Mutating a minibinder against Alteromonas TusB

A histidine at the end of a helix is the most distinctive residue of this site on our target, the sulfurtransferase complex subunit TusB from Alteromonas. Facing it is a 91-residue minibinder. All structures and outcomes here come from computational predictions of the interface, and none has been measured.

The target sequence is: MLINITQAKLDTRQKTLITAALLHNATTSIVFSGDGAYAHVVEQAFLAECVSKSNAESVLHVHVIKEDATARGVTLSQAVNPLDYQGFAALTSTFNQMVTF

The starting binder sequence is: SERERIVRKLMKLFIKTVRKNLGPDEELEKEIKEDVKYDPNDPDFAENVSISLFATMVQYYPNVDLDKAFDIFEEFLEEARKRGLLPPDNQ

Modelled complex:
Amino acid sequence: MLINITQAKLDTRQKTLITAALLHNATTSIVFSGDGAYAHVVEQAFLAECVSKSNAESVLHVHVIKEDATARGVTLSQAVNPLDYQGFAALTSTFNQMVTF
Amino acid sequence: SERERIVRKLMKLFIKTVRKNLGPDEELEKEIKEDVKYDPNDPDFAENVSISLFATMVQYYPNVDLDKAFDIFEEFLEEARKRGLLPPDNQ
């Protein structure tokens, strides 16, 4: 499952969906795009919990759109893998389900 | 076991709630019954089962309106708490 986060912070519903994705998918990818570039910093504690719960049977990849982070003055954390818009388009083509917040 | 009984009640309640809101769907109900996993030693087993039930529904309906899916899940959680199948919502 691919989860695209466009909001600056996550509410309870959004955290529940991310947790559900980790429980049910072999691979979960999160992309922070637009204002979501703020969220990968704001929600860093929640993301650290998700990483600690991931394992070989439930792999988590965390991405941020580089252009969106740069435009907002957001410093990328070491835990995220930056993407450009071309990389984001390619990533979406590898999943059969994408959810956008 | 008591935990197994609670899990079966959570599954039945979730199926009932989904059926009420989206109509009967034999294949979804089969997926729910076959795919539910939990660690019986986890102190949060009921919450994790509930999240797993929600995940099964969301994956089964990949184009469902997420606001509707969450409304269904929250209806289920409220009723499960009233029946003592989940702890009260605190924090």

The histidine is the target's H24, and its helix also presents R13, T16, L17, T19, A20 and L23. The binder lays its third helix along this surface, with I51, F54 and A55 making nonpolar contacts and S52 hydrogen bonding to H24. From its fourth helix, D67, D71 and E74 form salt bridges with the target's R13. Every mutation below is in the binder, and each mutant is compared with the parent sequence, meaning the best design up to that point.

1. With V58T/E74I, the binder is predicted to bind the target less tightly. In the parent, V58 makes a backbone hydrogen bond to the target's Q97, and E74 pairs with its R13. Threonine could keep a backbone bond, but isoleucine cannot form a salt bridge. That loss is a plausible cause, although the mutant cannot be placed reliably on the target and the two changes are not separated.

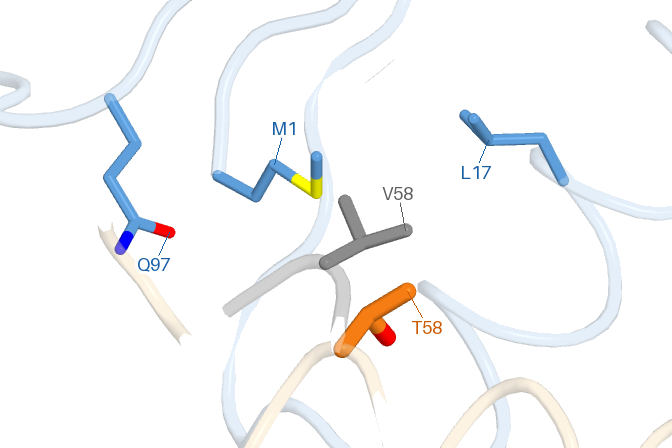
V58T beside target residues M1, L17 and Q97, with the old side chain in gray, the new one in orange and the target's residues in blue. Throughout, dashed lines are the polar contacts of just the one model drawn; the discussion ignores those that don't recur across predictions.

2. If S52L/F70D is applied, predicted binding goes down. Leucine lacks the hydroxyl that S52 offers the target's H24, and aspartate puts a short, charged group where the F70 ring lies against the target's R13 and T16. Either could hurt, and the modelled complex is too uncertain to say which.

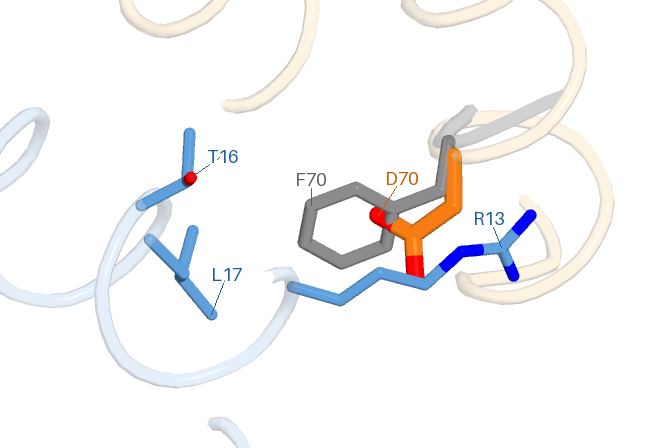
F70D near target R13, T16 and L17, with the mutant laid onto the parent's pose.

3. I51L is expected to raise affinity for the target by a large margin. Isoleucine touches the target's T19, A20 and L23, while leucine keeps just A20 and L23. Around it, the binder's V58 and F70 gain contact with target L17, F54 and F70 leave T16, and Q59 trades its packing against H24 for M1. Moving the side-chain branch one carbon outward probably lets the binder settle onto the more hydrophobic L17. I51L enters the parent sequence.

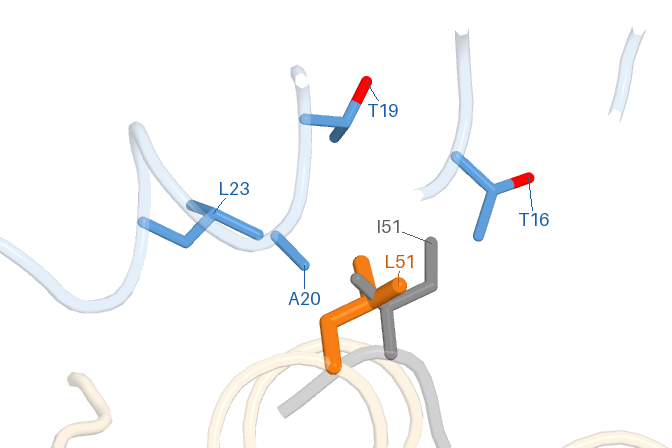
I51L with target T16, T19, A20 and L23.

4. Binding under S52T/F73L is predicted to be roughly preserved. S52 hydrogen bonds to the target's H24, whereas threonine only brushes L23 and H24. Position 73 grazes target T16 as either phenylalanine or leucine. Neither the serine's bond nor the ring at 73 looks essential, but with nothing gained, the parent stays.

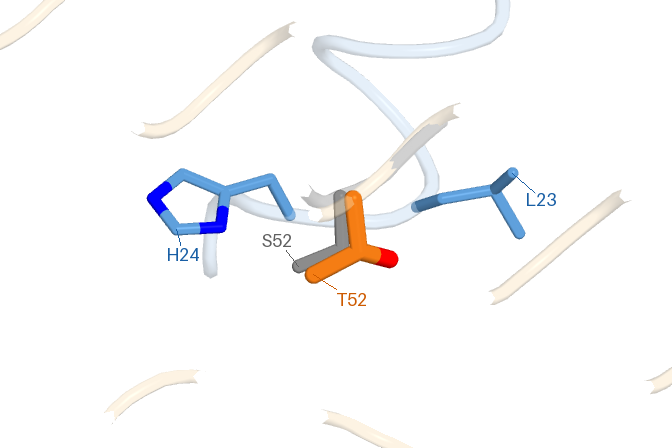
S52T beside target L23 and H24.

5. With K37W/L51P, the modelled binder holds the target far less tightly. K37 sits in a loop at the fringe of the target's L23 and H24, while L51 rests directly on A20 and L23. No dependable pose emerges. Proline removes the leucine's packing and tends to disrupt a helix, so I suspect it first, though the bulky tryptophan may contribute.

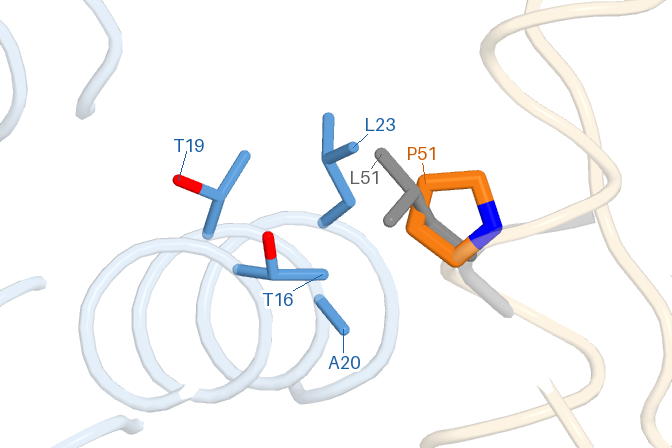
L51P near target T16, T19, A20 and L23, with the mutant superposed on the parent's pose.

6. If A55L/L66Y is introduced, computed binding falls. A55 lies against the target's A20 and H24, and leucine extends that to M1 and A21. In the fourth helix, L66 touches target V99 and F101, but tyrosine keeps only V99, and the binder's F70 regains T16. The added contacts bring no net benefit, perhaps because leucine crowds a tight spot or because tyrosine fits the strand poorly.

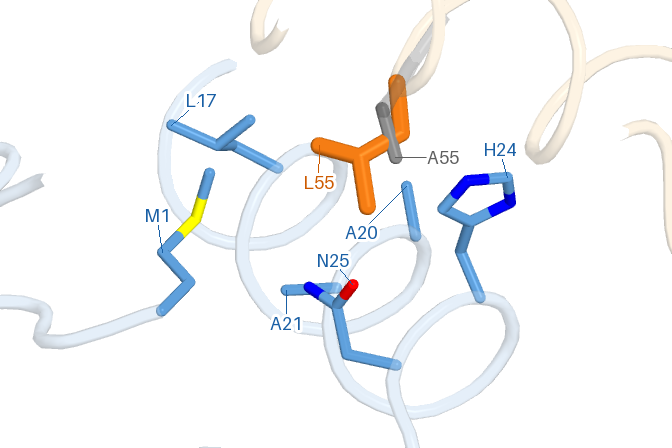
A55L among target M1, L17, A20, A21, H24 and N25.

7. N48D/F70Q is expected to lower affinity sharply. N48 leans on the target's L23, and F70 covers R13 and L17. The mutant has no well-defined position on the target, so I can only infer that a charge beside one leucine, a polar amide beside the other, or both, suit these nonpolar surfaces badly.

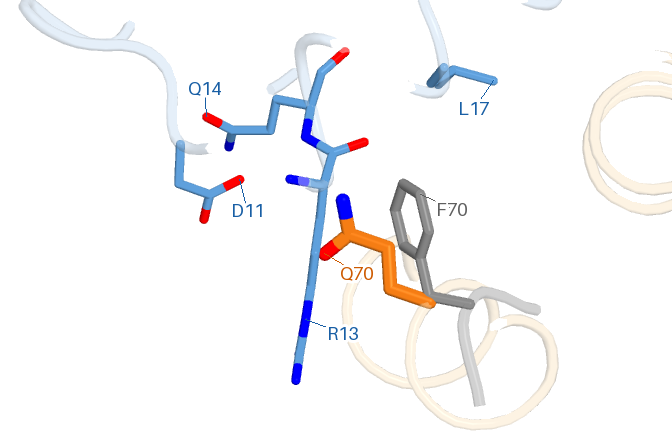
F70Q with target D11, R13, Q14 and L17.

8. Predicted binding under F70S/D71N is severely impaired. Serine is too small to replace the ring against the target's R13 and L17, and asparagine lacks the charge with which D71 pairs with R13. The pose is again uncertain. Both nonpolar and ionic contact with the arginine are probably weakened, and their shares cannot be told apart.

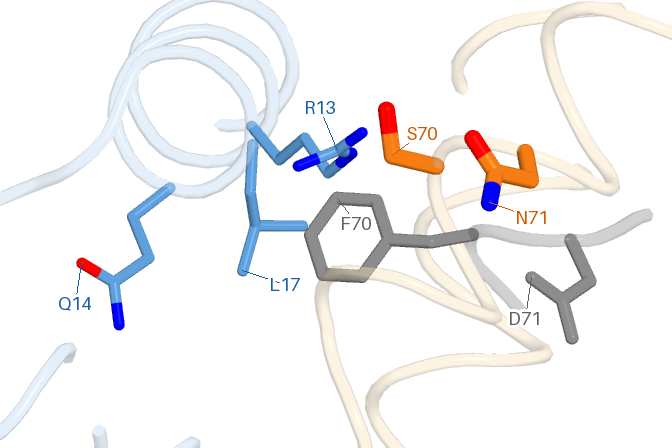
F70S and D71N near target R13, Q14 and L17.

9. With D35E, the binder is predicted to bind about as tightly as before. From the second helix, both acids make only glancing contact with the target's H24. The extra methylene finds nothing new, and the parent keeps D35.

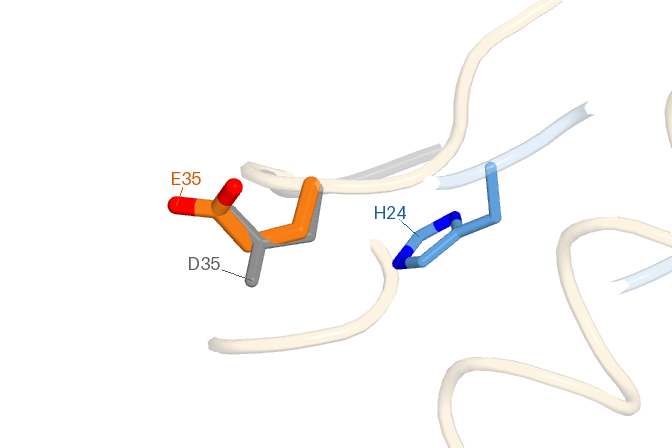
D35E next to target H24.

10. If F54Y/Q59S is applied, predicted binding drops steeply. Tyrosine keeps the contact of F54 with target L17 and adds T16. Q59 lies against the target's M1 and Q97 and hydrogen bonds to N25, but serine hardly reaches M1 and Q97 and loses the bond. The binder's F70 also slips from L17 to T16, and E74 loses its salt bridge to R13. The disturbance thus spreads across the interface, whichever mutation starts it.

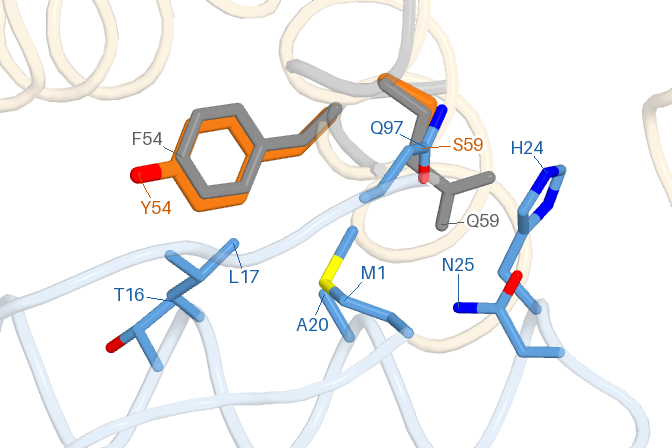
F54Y and Q59S with target M1, T16, L17, A20, H24, N25 and Q97.

11. S52M/L66F is expected to reduce affinity. Methionine exchanges the serine's hydrogen bond to target H24 for packing against L23 and H24. Phenylalanine at 66 keeps the target's F101, leaves V99 and reaches R13, Q14 and L17. The binder's D67 gains a backbone hydrogen bond to R13, while F70 moves from L17 to T16. The new ring may be displacing F70 from a contact it makes better.

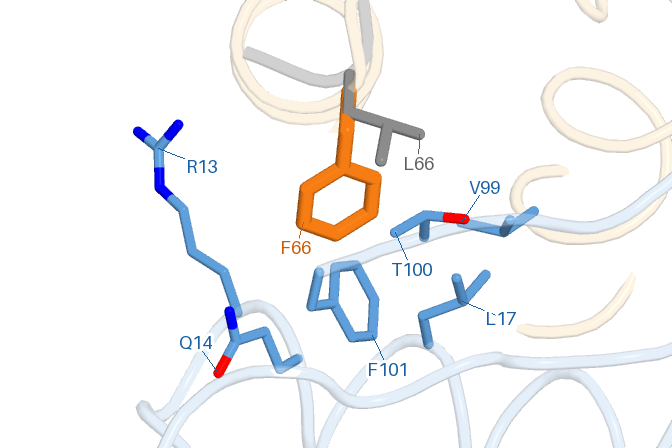
L66F among target R13, Q14, L17, V99, T100 and F101.

12. Binding under L51D/F54L is predicted to be impaired. Aspartate keeps the target's A20 but loses L23, leucine at 54 still touches L17, and the binder's F70 picks up T16 again. A carboxylate on a nonpolar patch is the likelier cost, though the smaller side chain at 54 may matter too.

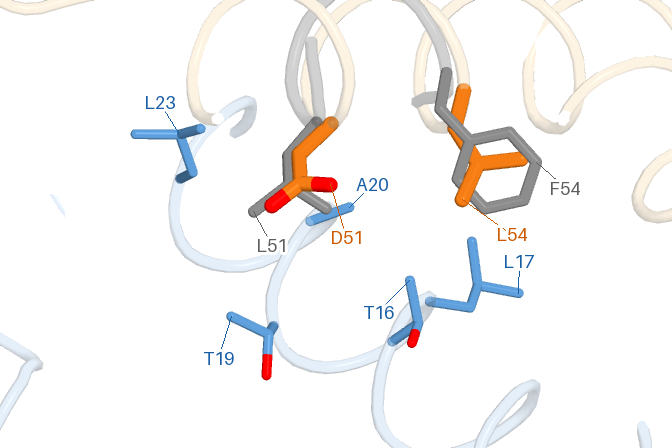
L51D and F54L with target T16, L17, T19, A20 and L23.

13. With S52K/T56A, the binder is predicted to bind more tightly. Lysine gives up the serine's hydrogen bond and lays its long chain against the target's L23 and H24. Alanine sits against H24, which threonine only skimmed. The binder's D35 also closes on H24 and V58 reaches M1, while Q59 loses its hold on M1 and N25, and D67 its salt bridge to R13. A snugger enclosure of the histidine seems to outweigh those losses. Both mutations are carried forward as a pair.

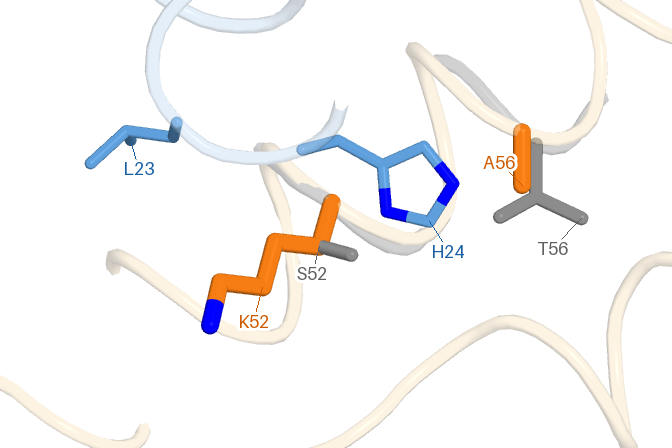
S52K and T56A beside target L23 and H24.

14. If F54H is introduced, computed binding goes down a long way. F54 rests on the target's L17, and with histidine there the binder cannot be placed convincingly. This single mutation isolates the position: a smaller, more polar ring is apparently a poor substitute for phenyl against the leucine.

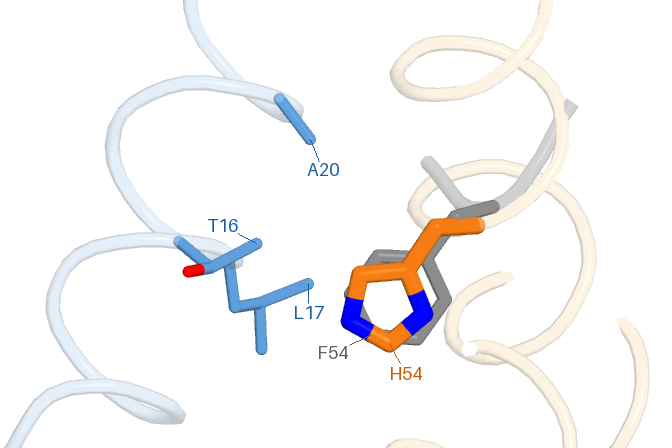
F54H near target T16, L17 and A20.

15. A56P/E74Q is expected to lower affinity greatly. A56 touches the target's H24 from within the third helix, which proline is likely to distort. Glutamine removes the charge that E74 presents to target R13. With no trustworthy pose, both remain suspects.

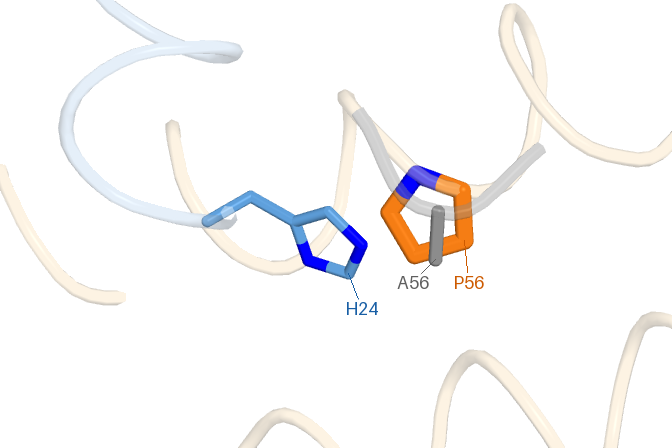
A56P next to target H24.

16. Modelled binding under D35Q/K52L is strongly impaired. D35 now both hydrogen bonds to and lies against the target's H24, and glutamine keeps only the packing. Leucine touches L23 and H24 much as lysine does. Elsewhere, the binder's A56 leaves H24, V58 leaves M1, and Y61 loses its backbone hydrogen bond to Q97, although D67 recovers its salt bridge to R13. The fit around the histidine and the neighbouring strands appears to loosen.

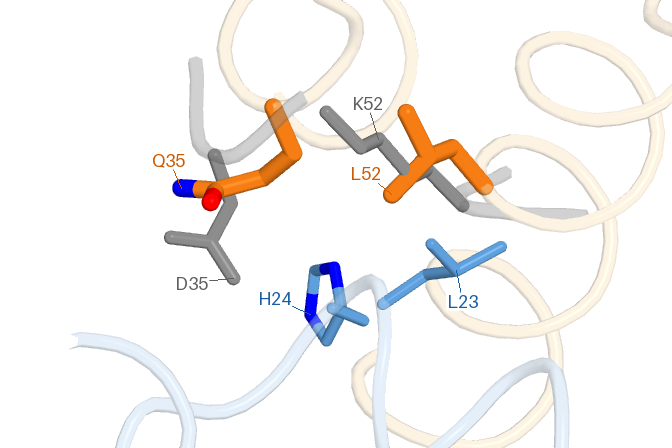
D35Q and K52L with target L23 and H24.

17. With K52I/F70L, the binder is predicted to bind much less tightly. Isoleucine keeps the target's L23 but loses H24, and leucine at 70 keeps R13 but loses L17. The binder's D35 and A56 lose their packing against H24, as does V58 against M1. L66 reaches L17 and Q59 regains M1 and N25, evidently without compensating. Both substitutions shorten the side chain, which may leave the histidine and the leucine less well covered.

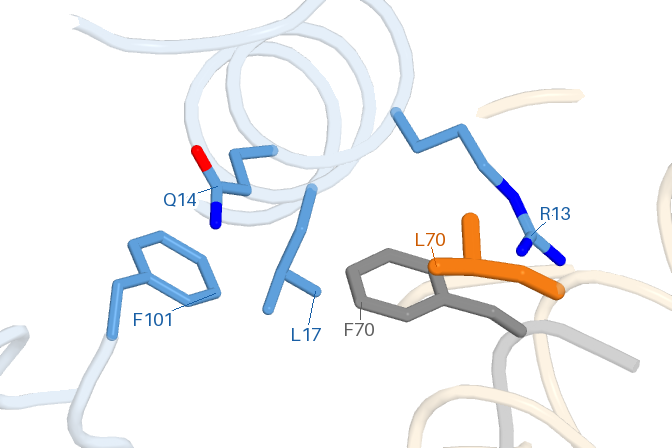
F70L near target R13, Q14, L17 and F101.

18. If D35S/Q59E is applied, predicted binding goes up. Serine retains the hydrogen bond to the target's H24, though not the aspartate's packing. Q59 has only marginal contact with target M1, N25, N96 and Q97, whereas glutamate engages N96 through hydrogen bonding that includes the backbone. This new anchor is the most visible explanation, but neither mutation is tested alone. Both join the parent sequence.

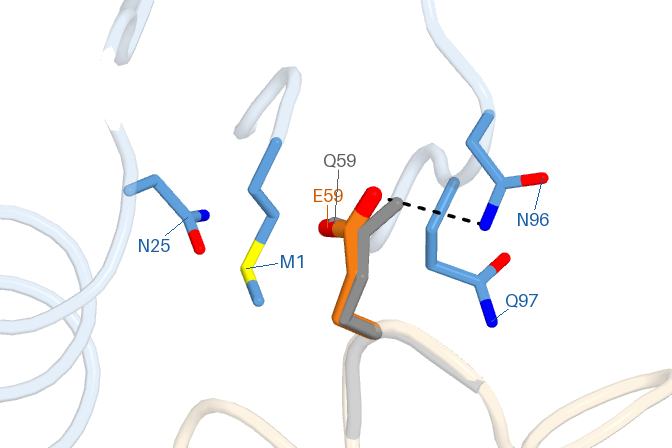
Q59E with target M1, N25, N96 and Q97.

19. V64D is expected to weaken affinity substantially. V64 is a loop residue in only light contact with the target's Q97 and V99, and aspartate makes no lasting contact at all. The binder's E59 loses its hydrogen bonds to N96 and Y61 its backbone bond to Q97, while D67 pairs with R13 again. The valine probably holds the loop in a shape that supports its neighbours, and a charge there unsettles it.

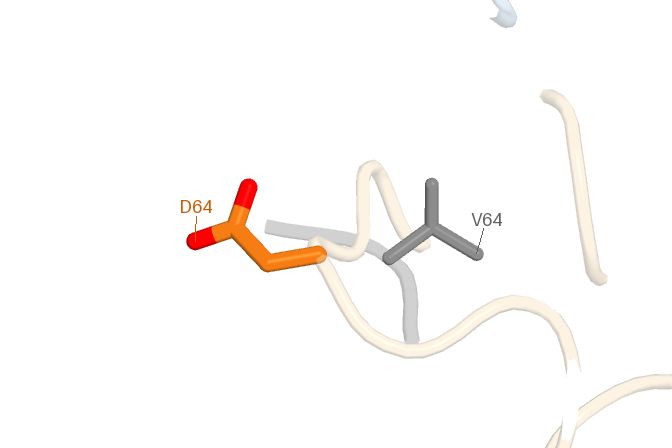
V64D, with the parent laid onto the mutant's pose and no target residue close enough to be drawn.

The best design overall is mutant 18, which carries D35S/I51L/S52K/T56A/Q59E. It has a confidently modelled interface and is predicted to bind far better than the starting design.

Its sequence is: SERERIVRKLMKLFIKTVRKNLGPDEELEKEIKESVKYDPNDPDFAENVSLKLFAAMVEYYPNVDLDKAFDIFEEFLEEARKRGLLPPDNQ

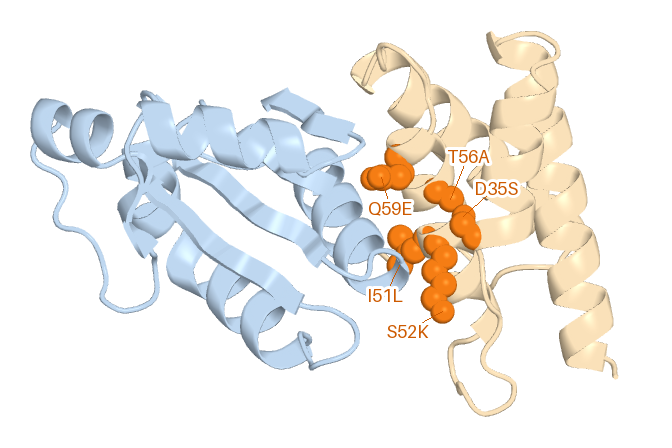
The whole final complex, with the target in pale blue, the binder in pale orange and the side chains that differ from the start as orange spheres.

For this target, the predictions favor a nonpolar centre with polar anchors at its edges. The target's A20 and L23 are best met by leucine at binder position 51, the largest gain traced to one mutation. Its L17 is best covered by phenylalanines at 54 and 70, helped by V58. Around the target's H24, the preferred combination is a hydrogen-bonding residue such as serine at 35, a long lysine at 52, and alanines at 55 and 56.

At one edge, the predictions favor keeping the acids at 71 and 74 against target R13, while the salt bridge from D67 seems dispensable. At the other, they favor glutamate at 59 for target N96, backbone bonds from 58 and 61 to Q97, valine at 64 in the supporting loop, and leucine at 66 against V99 and F101.

They argue against polar or charged replacements at 51, 54, 64 and 70, prolines in the third helix, and extra bulk at 55 or 66, even when it adds contacts. Of these warnings, only those for histidine at 54 and aspartate at 64 rest on single mutations, and the rest are inferred from pairs.